# A nanobody against a Brachyspira reverse transcriptase domain-containing protein

The target was a reverse transcriptase domain-containing protein from Brachyspira, possibly just one domain of it: MPDPLEDEGIEREVEKILLLGNDDENSLNMLDNLRRAILDLNLDLSIKYTDSKGTMSYYGVMTLPALIVNDELISYGEVLDREKIVNILKEKL

The starting nanobody, numbered sequentially along its chain: QVQLVESGGSLVQPGGSLRLSCAASGRTYSLNGMGWFRQAPGKEREFVAAINLFEGTTNYADSAKGRFTLSRDNTKNTVYLQMNSLKPDDTAVYYCAATNYLRGLSSEERYKYWGQGTQVTVSS

The predicted pose of the binder on its target:
Amino acid sequence: MPDPLEDEGIEREVEKILLLGNDDENSLNMLDNLRRAILDLNLDLSIKYTDSKGTMSYYGVMTLPALIVNDELISYGEVLDREKIVNILKEKL
Amino acid sequence: QVQLVESGGSLVQPGGSLRLSCAASGRTYSLNGMGWFRQAPGKEREFVAAINLFEGTTNYADSAKGRFTLSRDNTKNTVYLQMNSLKPDDTAVYYCAATNYLRGLSSEERYKYWGQGTQVTVSS
Repeated sequence: MPDPLEDEGIEREVEKILLLGNDDENSLNMLDNLRRAILDLNLDLSIKYTDSKGTMSYYGVMTLPALIVNDELISYGEVLDREKIVNILKEKL
Repeated sequence: QVQLVESGGSLVQPGGSLRLSCAASGRTYSLNGMGWFRQAPGKEREFVAAINLFEGTTNYADSAKGRFTLSRDNTKNTVYLQMNSLKPDDTAVYYCAATNYLRGLSSEERYKYWGQGTQVTVSS
């Protein structure tokens, strides 16, 4: 189905936290670090997790995992540790 | 991208027990919570129980506490609702649902993926 870019501007609801990732080790490690960071901060958010080609193309991402916060590409192609993600979320949210 | 299939709904007598299962398939590693909701005829759908798939914690509606137990298998792809001491008021279609939220798992609006439901009927 249509990618989560949701691309329809009227209903376009950008997830506050979007992680581009698949089922490889780096992606899943990044997802777990992100989960821990969200819980550390007591944030009440969903995580959108996808490897959709359309979503990757929209953000110009070629390498997973990639973290997008409030529609801003934060990182790609690396696994951020928990502490770094906490600091990013404090700054961007 | 995630499919949920409920099973185990049946007709049982008051005081009986029943175990519902919900199997998830697809991109299940993206899920953060799974839960059960139910809808009796003429009523709005209501929360029954949920589990945080990352932390393993469970939350129950008041009507379920002490009678129902939510658990999951070691793969985390299947959750079970053990229902004991069933009453006629428990008669409903039971829906499995899954969410990308880590908190607030009693809130129906947070659930993105839904099964088709399984009928539980408690009657003499």

Every structure and change in binding you will meet here was computed, not measured.

## CDR1 and CDR3 along the target's strand

We began with S30Y, in the binder's CDR1, where the serine rested against the target's Y49. Here was the takeaway: predicted binding deteriorated. The tyrosine still met Y49, but binder R27 lost its hydrogen bond to the target's G21 backbone, and binder Y29 left the target's N22. The ring probably displaced its neighbours.

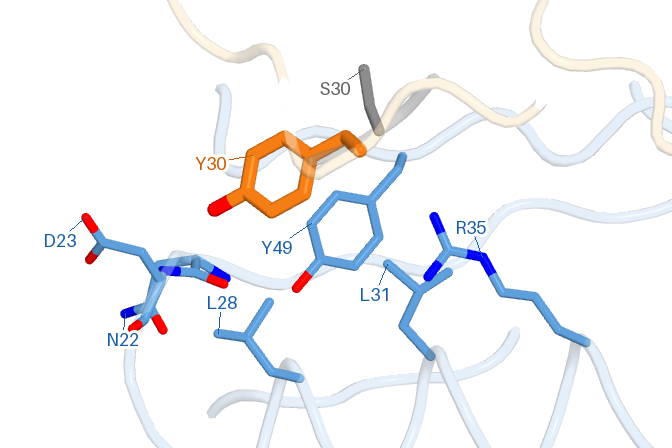
S30Y near target L28, R35 and Y49, with the old side chain gray, the new one orange and target residues blue. Each close-up shows one of several predicted models, with close polar atoms joined by dashes; the text counts only contacts that most of the models share.

Over in CDR3 came N100S. The asparagine made a backbone-to-backbone hydrogen bond with I47, on the target's strand. Benchmarked against the current lead, still our starting design, this mutant ranked lower for predicted binding. It had no reliable pose. Serine can make the same backbone bond, so perhaps its smaller side chain supported the loop less well.

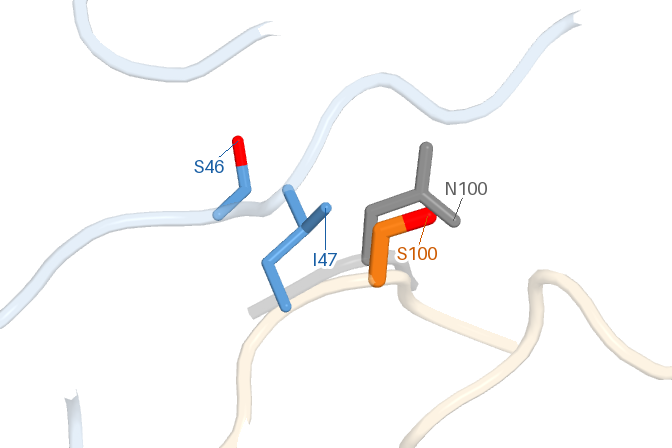
N100S beside target S46 and I47.

Two residues along, we had L102F, replacing a leucine nestled against R35, I38 and L39 on the target's helix. With this swap, the binder was expected to bind far worse. The complex could not be modelled with confidence, and the ring may simply have been too big for the space.

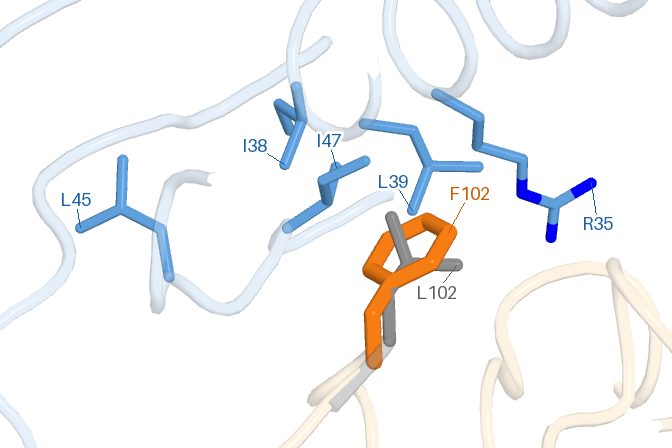
L102F among target R35, I38, L39, L45 and I47.

Then N100W returned us to the asparagine paired with the target's I47. Compared with the current lead, it produced much tighter predicted binding, and it took over as lead. Tryptophan kept the backbone bond and lay against the target's K48, while binder K112 no longer sat close to that like charge. Covering the lysine's hydrocarbon stem and easing repulsion could both have helped.

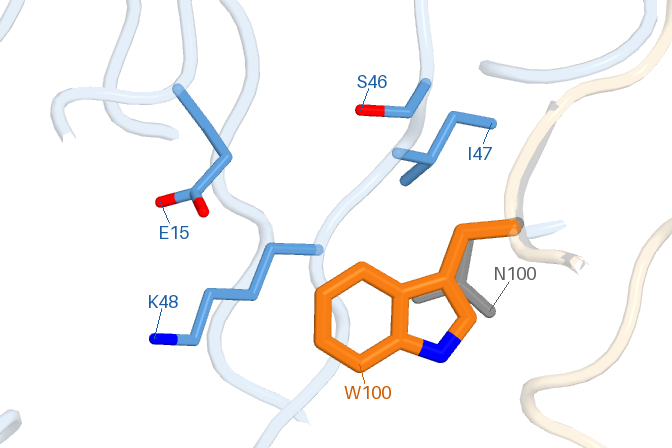
N100W with target E15, S46, I47 and K48.

Next door, Y101R replaced a tyrosine lying on the target's L45 and S46. The computed takeaway was a steep decline in binding. No dependable pose emerged, which suggested that a flexible, charged chain could not stand in for the flat ring.

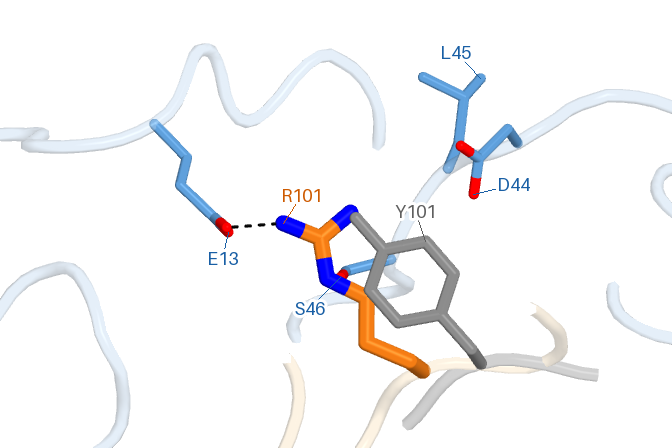
Y101R near target D44, L45 and S46.

Back in CDR1 was R27Q. In the current lead, this arginine hydrogen-bonded to the backbone of the target's G21 and Y49, touched T50 and formed a salt bridge with D51. Benchmarked against that lead, the mutant ranked about equally for predicted binding, and we kept the arginine. Glutamine merely brushed D51. Notice how much was given up at no clear cost: those polar contacts may have been worth little more than contacts with water.

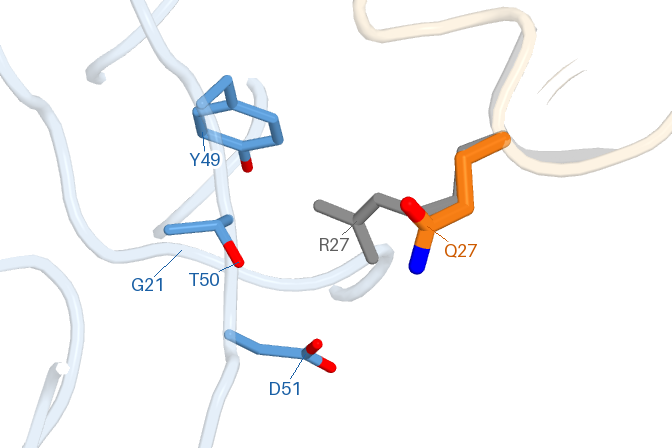
R27Q with target G21, Y49, T50 and D51.

## The loop around the target's D44

R103L changed a CDR3 arginine that, in the current lead, only grazed the target's L39, N42, L43 and D44. With leucine there, the binder was predicted to bind better, and this became the current lead. Leucine settled against L39 and N42, and binder Y101 gained contact with D44. A compact hydrophobic side chain probably suited the surface by L39 better than a long, charged one.

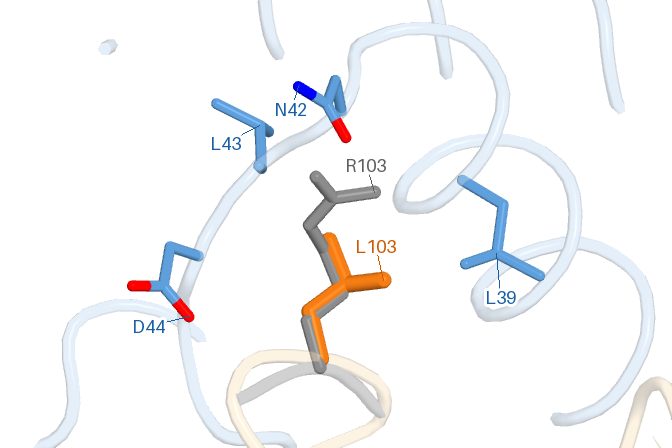
R103L with target L39, N42, L43 and D44.

Y101N took the tyrosine, now spanning the target's D44, L45 and S46, to a small amide. Against the current lead, it produced far looser predicted binding. Asparagine hydrogen-bonded to the L45 backbone and touched S46, while binder L103 picked up the target's L43 and D44. Apparently those gains could not repay the loss of the ring's broad surface.

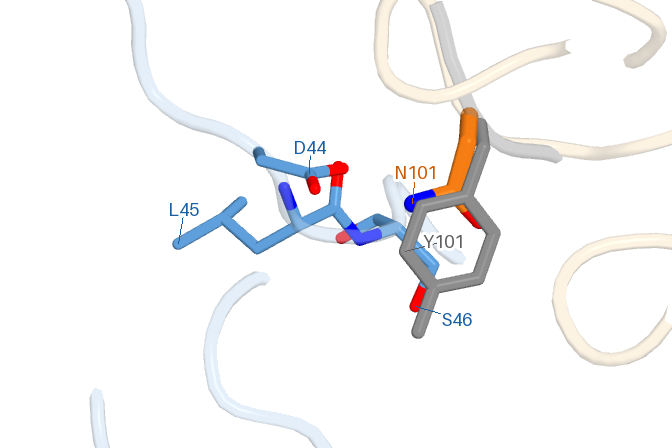
Y101N against target D44, L45 and S46.

The double mutant Y29Q/R110K involved two loops. In CDR1, Y29 lay against the target's N22, D23, L28 and Y49, with its backbone hydrogen-bonded to R35; in CDR3, R110 formed a salt bridge with the target's D44. Here was the takeaway: modelled binding improved, and both swaps entered the current lead. Glutamine kept all of the tyrosine's partners but N22, lysine kept the salt bridge, and binder R27 gained a hydrogen bond to the target's Y49 backbone. CDR1 may have seated more comfortably, but we could not credit either swap alone.

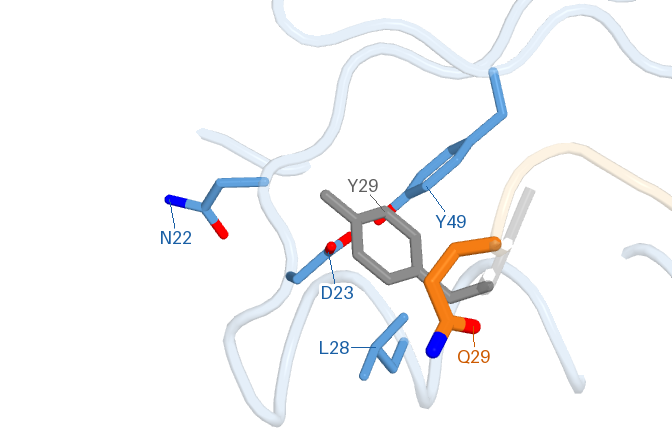
Y29Q among target N22, D23, L28 and Y49.

## The helix face and its flanks

F54W/Y101S brought in CDR2, where F54 covered D32, R35, R36 and L39 on the target's helix. Binder Y101 still lay across target residues D44 to S46. Benchmarked against the current lead, the mutant ranked far lower for predicted binding. Its placement was uncertain. Given the earlier mutants, losing the tyrosine could have been enough, so we learned little about tryptophan at 54.

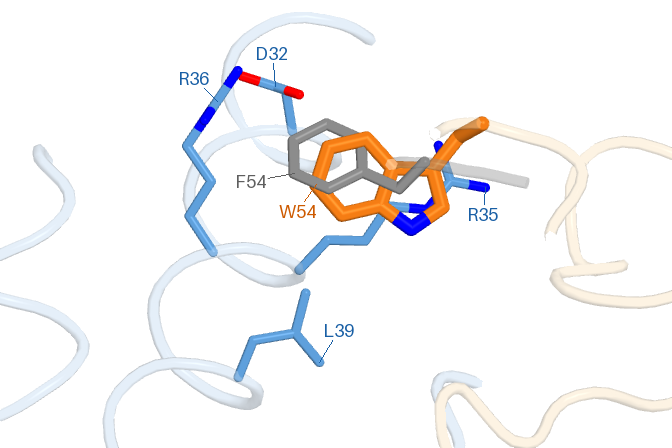
F54W over target D32, R35, R36 and L39.

In N52I/K110A, the CDR2 asparagine had only skimmed the target's L39, and the lysine had held the salt bridge to the target's D44. With both swaps made, the binder was expected to bind much worse. There was no trustworthy pose to inspect. Losing the charge pair was one plausible cause, though isoleucine might also have disturbed CDR2.

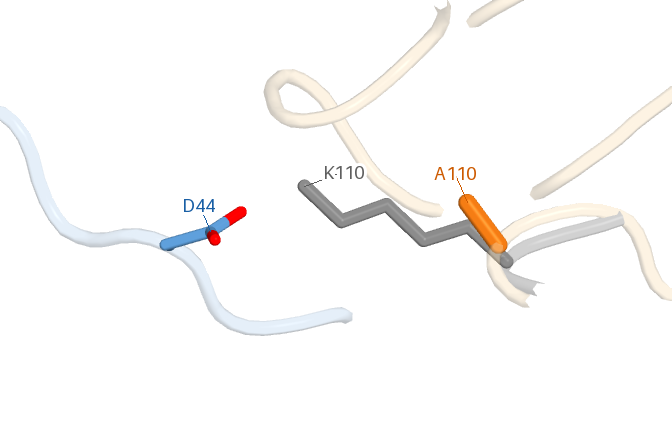
K110A near target D44, with the mutant laid onto the earlier design's pose.

Q29N/W100M altered both sides of the strand contact. Binder Q29 touched the target's D23, L28 and Y49, while W100 lay against the target's E15 and K48. Compared with the current lead, the pair produced roughly equivalent predicted binding and was not carried forward. Both backbone bonds, to R35 and I47, survived. Asparagine left Y49 but hydrogen-bonded to D23, and methionine lacked the tryptophan's side-chain contacts. A gain may have offset a loss, or both swaps may have been harmless.

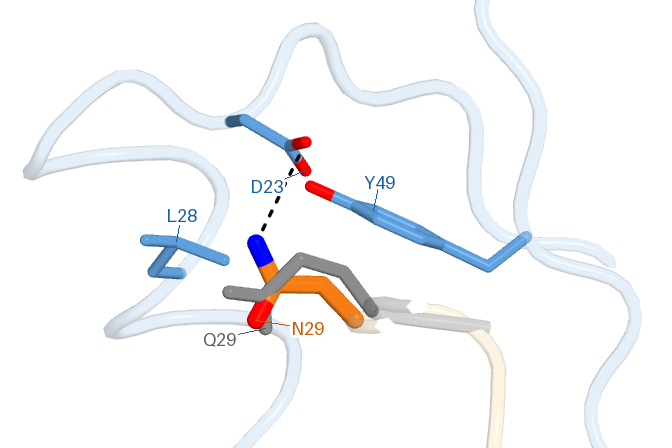
Q29N with target D23, L28 and Y49.

Y101A/L103Y removed the ring over the target's D44, L45 and S46 and put one in place of the leucine touching the target's L39, N42 and L43. The takeaway was that predicted binding fell sharply. The model could not place this mutant convincingly. The missing ring at 101 was again the likely culprit, although crowding at 103 remained possible.

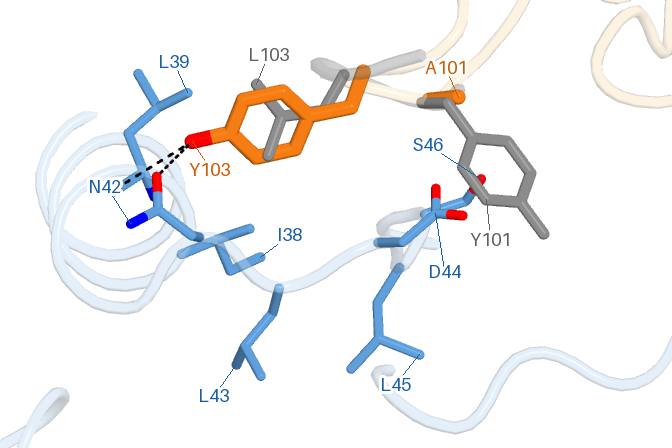
L103Y and Y101A along target I38, L39 and N42 to S46.

Now consider Q29F/L103R, replacing the glutamine against the target's D23, L28 and Y49 and the leucine against its L39, N42 and L43. Benchmarked against the current lead, it ranked lower for computed binding. Phenylalanine kept the glutamine's contacts. Arginine hydrogen-bonded to N42 and reached D44, but left L39 and L43. Since leucine had already beaten arginine on its own, that reversal was the natural suspect, without clearing the phenylalanine.

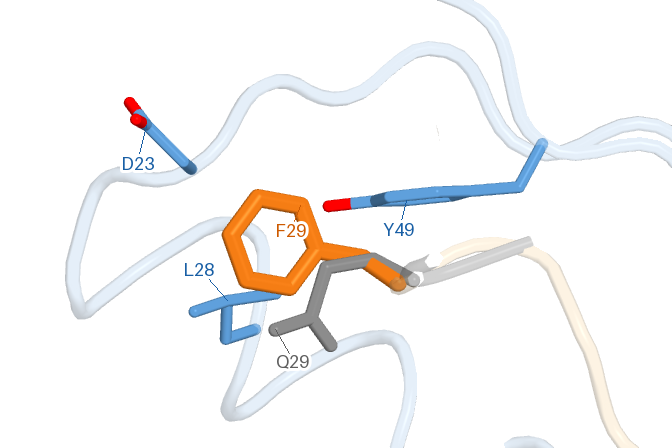
Q29F beside target D23, L28 and Y49.

F54Y/L103T put a hydroxyl on the ring covering the target's D32, R35, R36 and L39, and shortened that same leucine beside L39. With these swaps, the binder was predicted to bind worse. Tyrosine kept the ring's contacts and hydrogen-bonded to R36, while threonine traded the leucine's packing for a hydrogen bond to the target's D44. Binder R27 also bonded to the target's G21 backbone, and binder Q29 left the target's D23. The added hydrogen bonds seemingly did not make up for the lost packing.

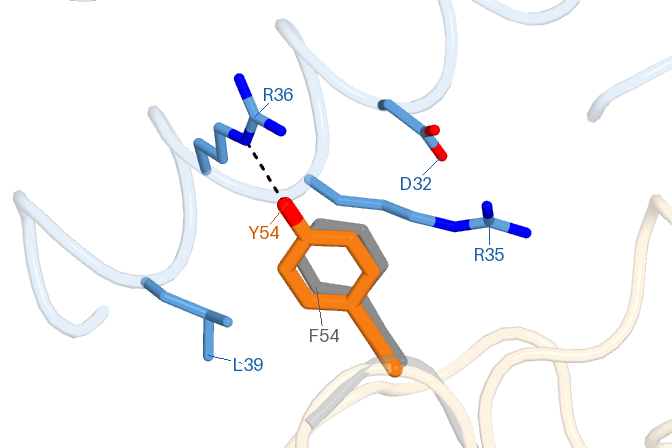
F54Y over target D32, R35, R36 and L39.

## CDR3 between helix and strand

Y101E/L102W changed adjacent residues, the tyrosine on the target's D44 to S46 and the leucine against its R35, I38 and L39. Relative to the current lead, this produced much looser predicted binding. No pose was reliable, and either swap could have been responsible: glutamate put an acid near D44 in place of the ring, and tryptophan was bulkier still than the phenylalanine tried at 102.

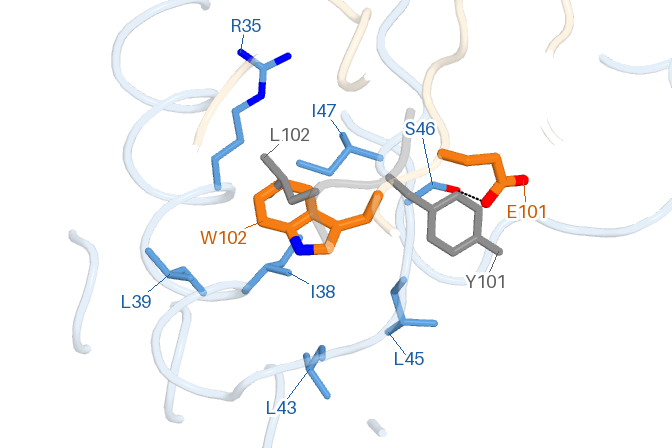
L102W and Y101E near target R35, I38, L39, L45, S46 and I47.

K112S replaced a CDR3 lysine that made only glancing contact with the target's E8. Here was the takeaway: computed binding deteriorated. Serine found no steady partner, binder W100 lost the target's E15, and binder Q29 lost the target's D23. The lysine may have supported the loop or offered longer-range attraction to the nearby acidic residues.

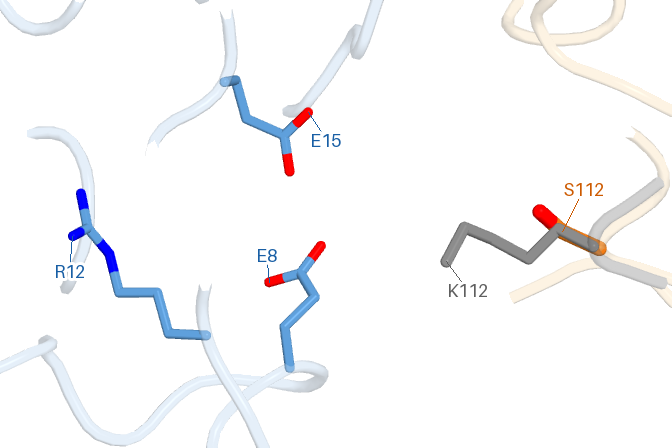
K112S near target E8, R12 and E15.

W100E/L103R put charges in place of the tryptophan on the target's E15 and K48 and the leucine on its L39, N42 and L43. Benchmarked against the current lead, the mutant ranked lower for predicted binding. Glutamate kept only the backbone bond to the target's I47, and arginine touched L39 and N42 but not L43. Binder K112 again sat near the target's K48, and binder Q29 left the target's D23. Both swaps removed hydrophobic surface, and both probably contributed.

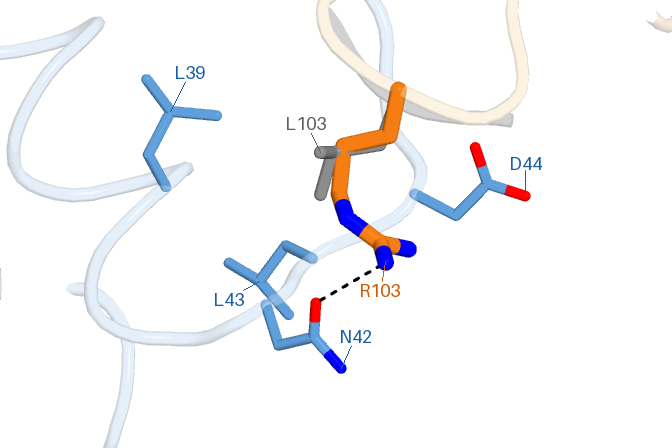
L103R with target L39, N42, L43 and D44.

L102I changed only the branching of the side chain against the target's R35, I38 and L39. With isoleucine, the binder was expected to bind worse. It kept R35 and L39 but missed I38, and binder R27 and S30 lost their contacts with the target's Y49. This site seemed to read shape as well as hydrophobicity.

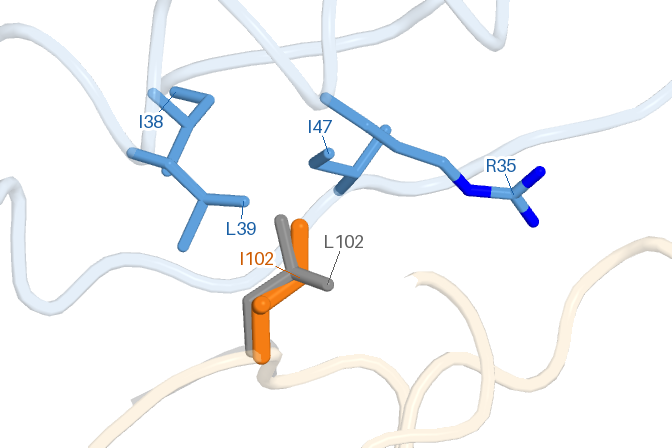
L102I among target R35, I38, L39 and I47.

## The interface as a whole

The best design overall was Y29Q/N100W/R103L/R110K, with a confidently modelled interface and far better predicted binding than the start.

Its sequence was: QVQLVESGGSLVQPGGSLRLSCAASGRTQSLNGMGWFRQAPGKEREFVAAINLFEGTTNYADSAKGRFTLSRDNTKNTVYLQMNSLKPDDTAVYYCAATWYLLGLSSEEKYKYWGQGTQVTVSS

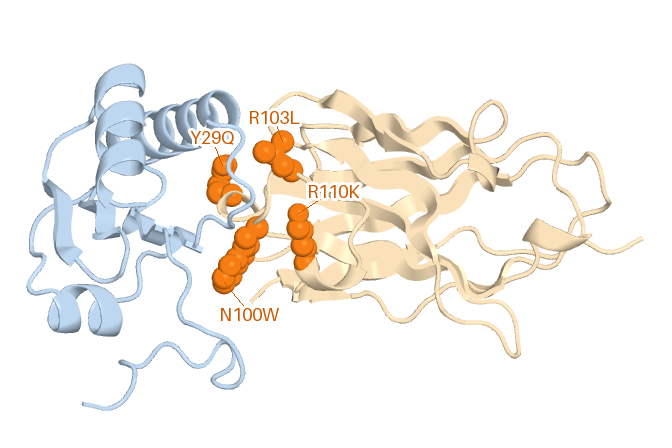
The whole final complex, target pale blue and binder pale orange, with side chains that differ from the start as orange spheres.

So what did this target want? The predictions favored a largely hydrophobic run at binder positions 100 to 103. At 100, that meant a large side chain, with tryptophan lying on the target's E15 and K48 while its backbone paired with I47; methionine was tolerated in a double mutant. At 101 it meant tyrosine across the target's D44 to S46, at 102 leucine against R35, I38 and L39, and at 103 leucine beside L39.

Around that core, the preferred binder kept phenylalanine at 54 on the helix and a positive charge at 110 facing the target's D44, though neither was tested alone, along with serine at 30 and lysine at 112. Positions 27 and 29 looked more forgiving. The predictions argued against removing the ring at 101, enlarging or rebranching 102, adding bulk at 30, and trading close packing for an extra hydrogen bond.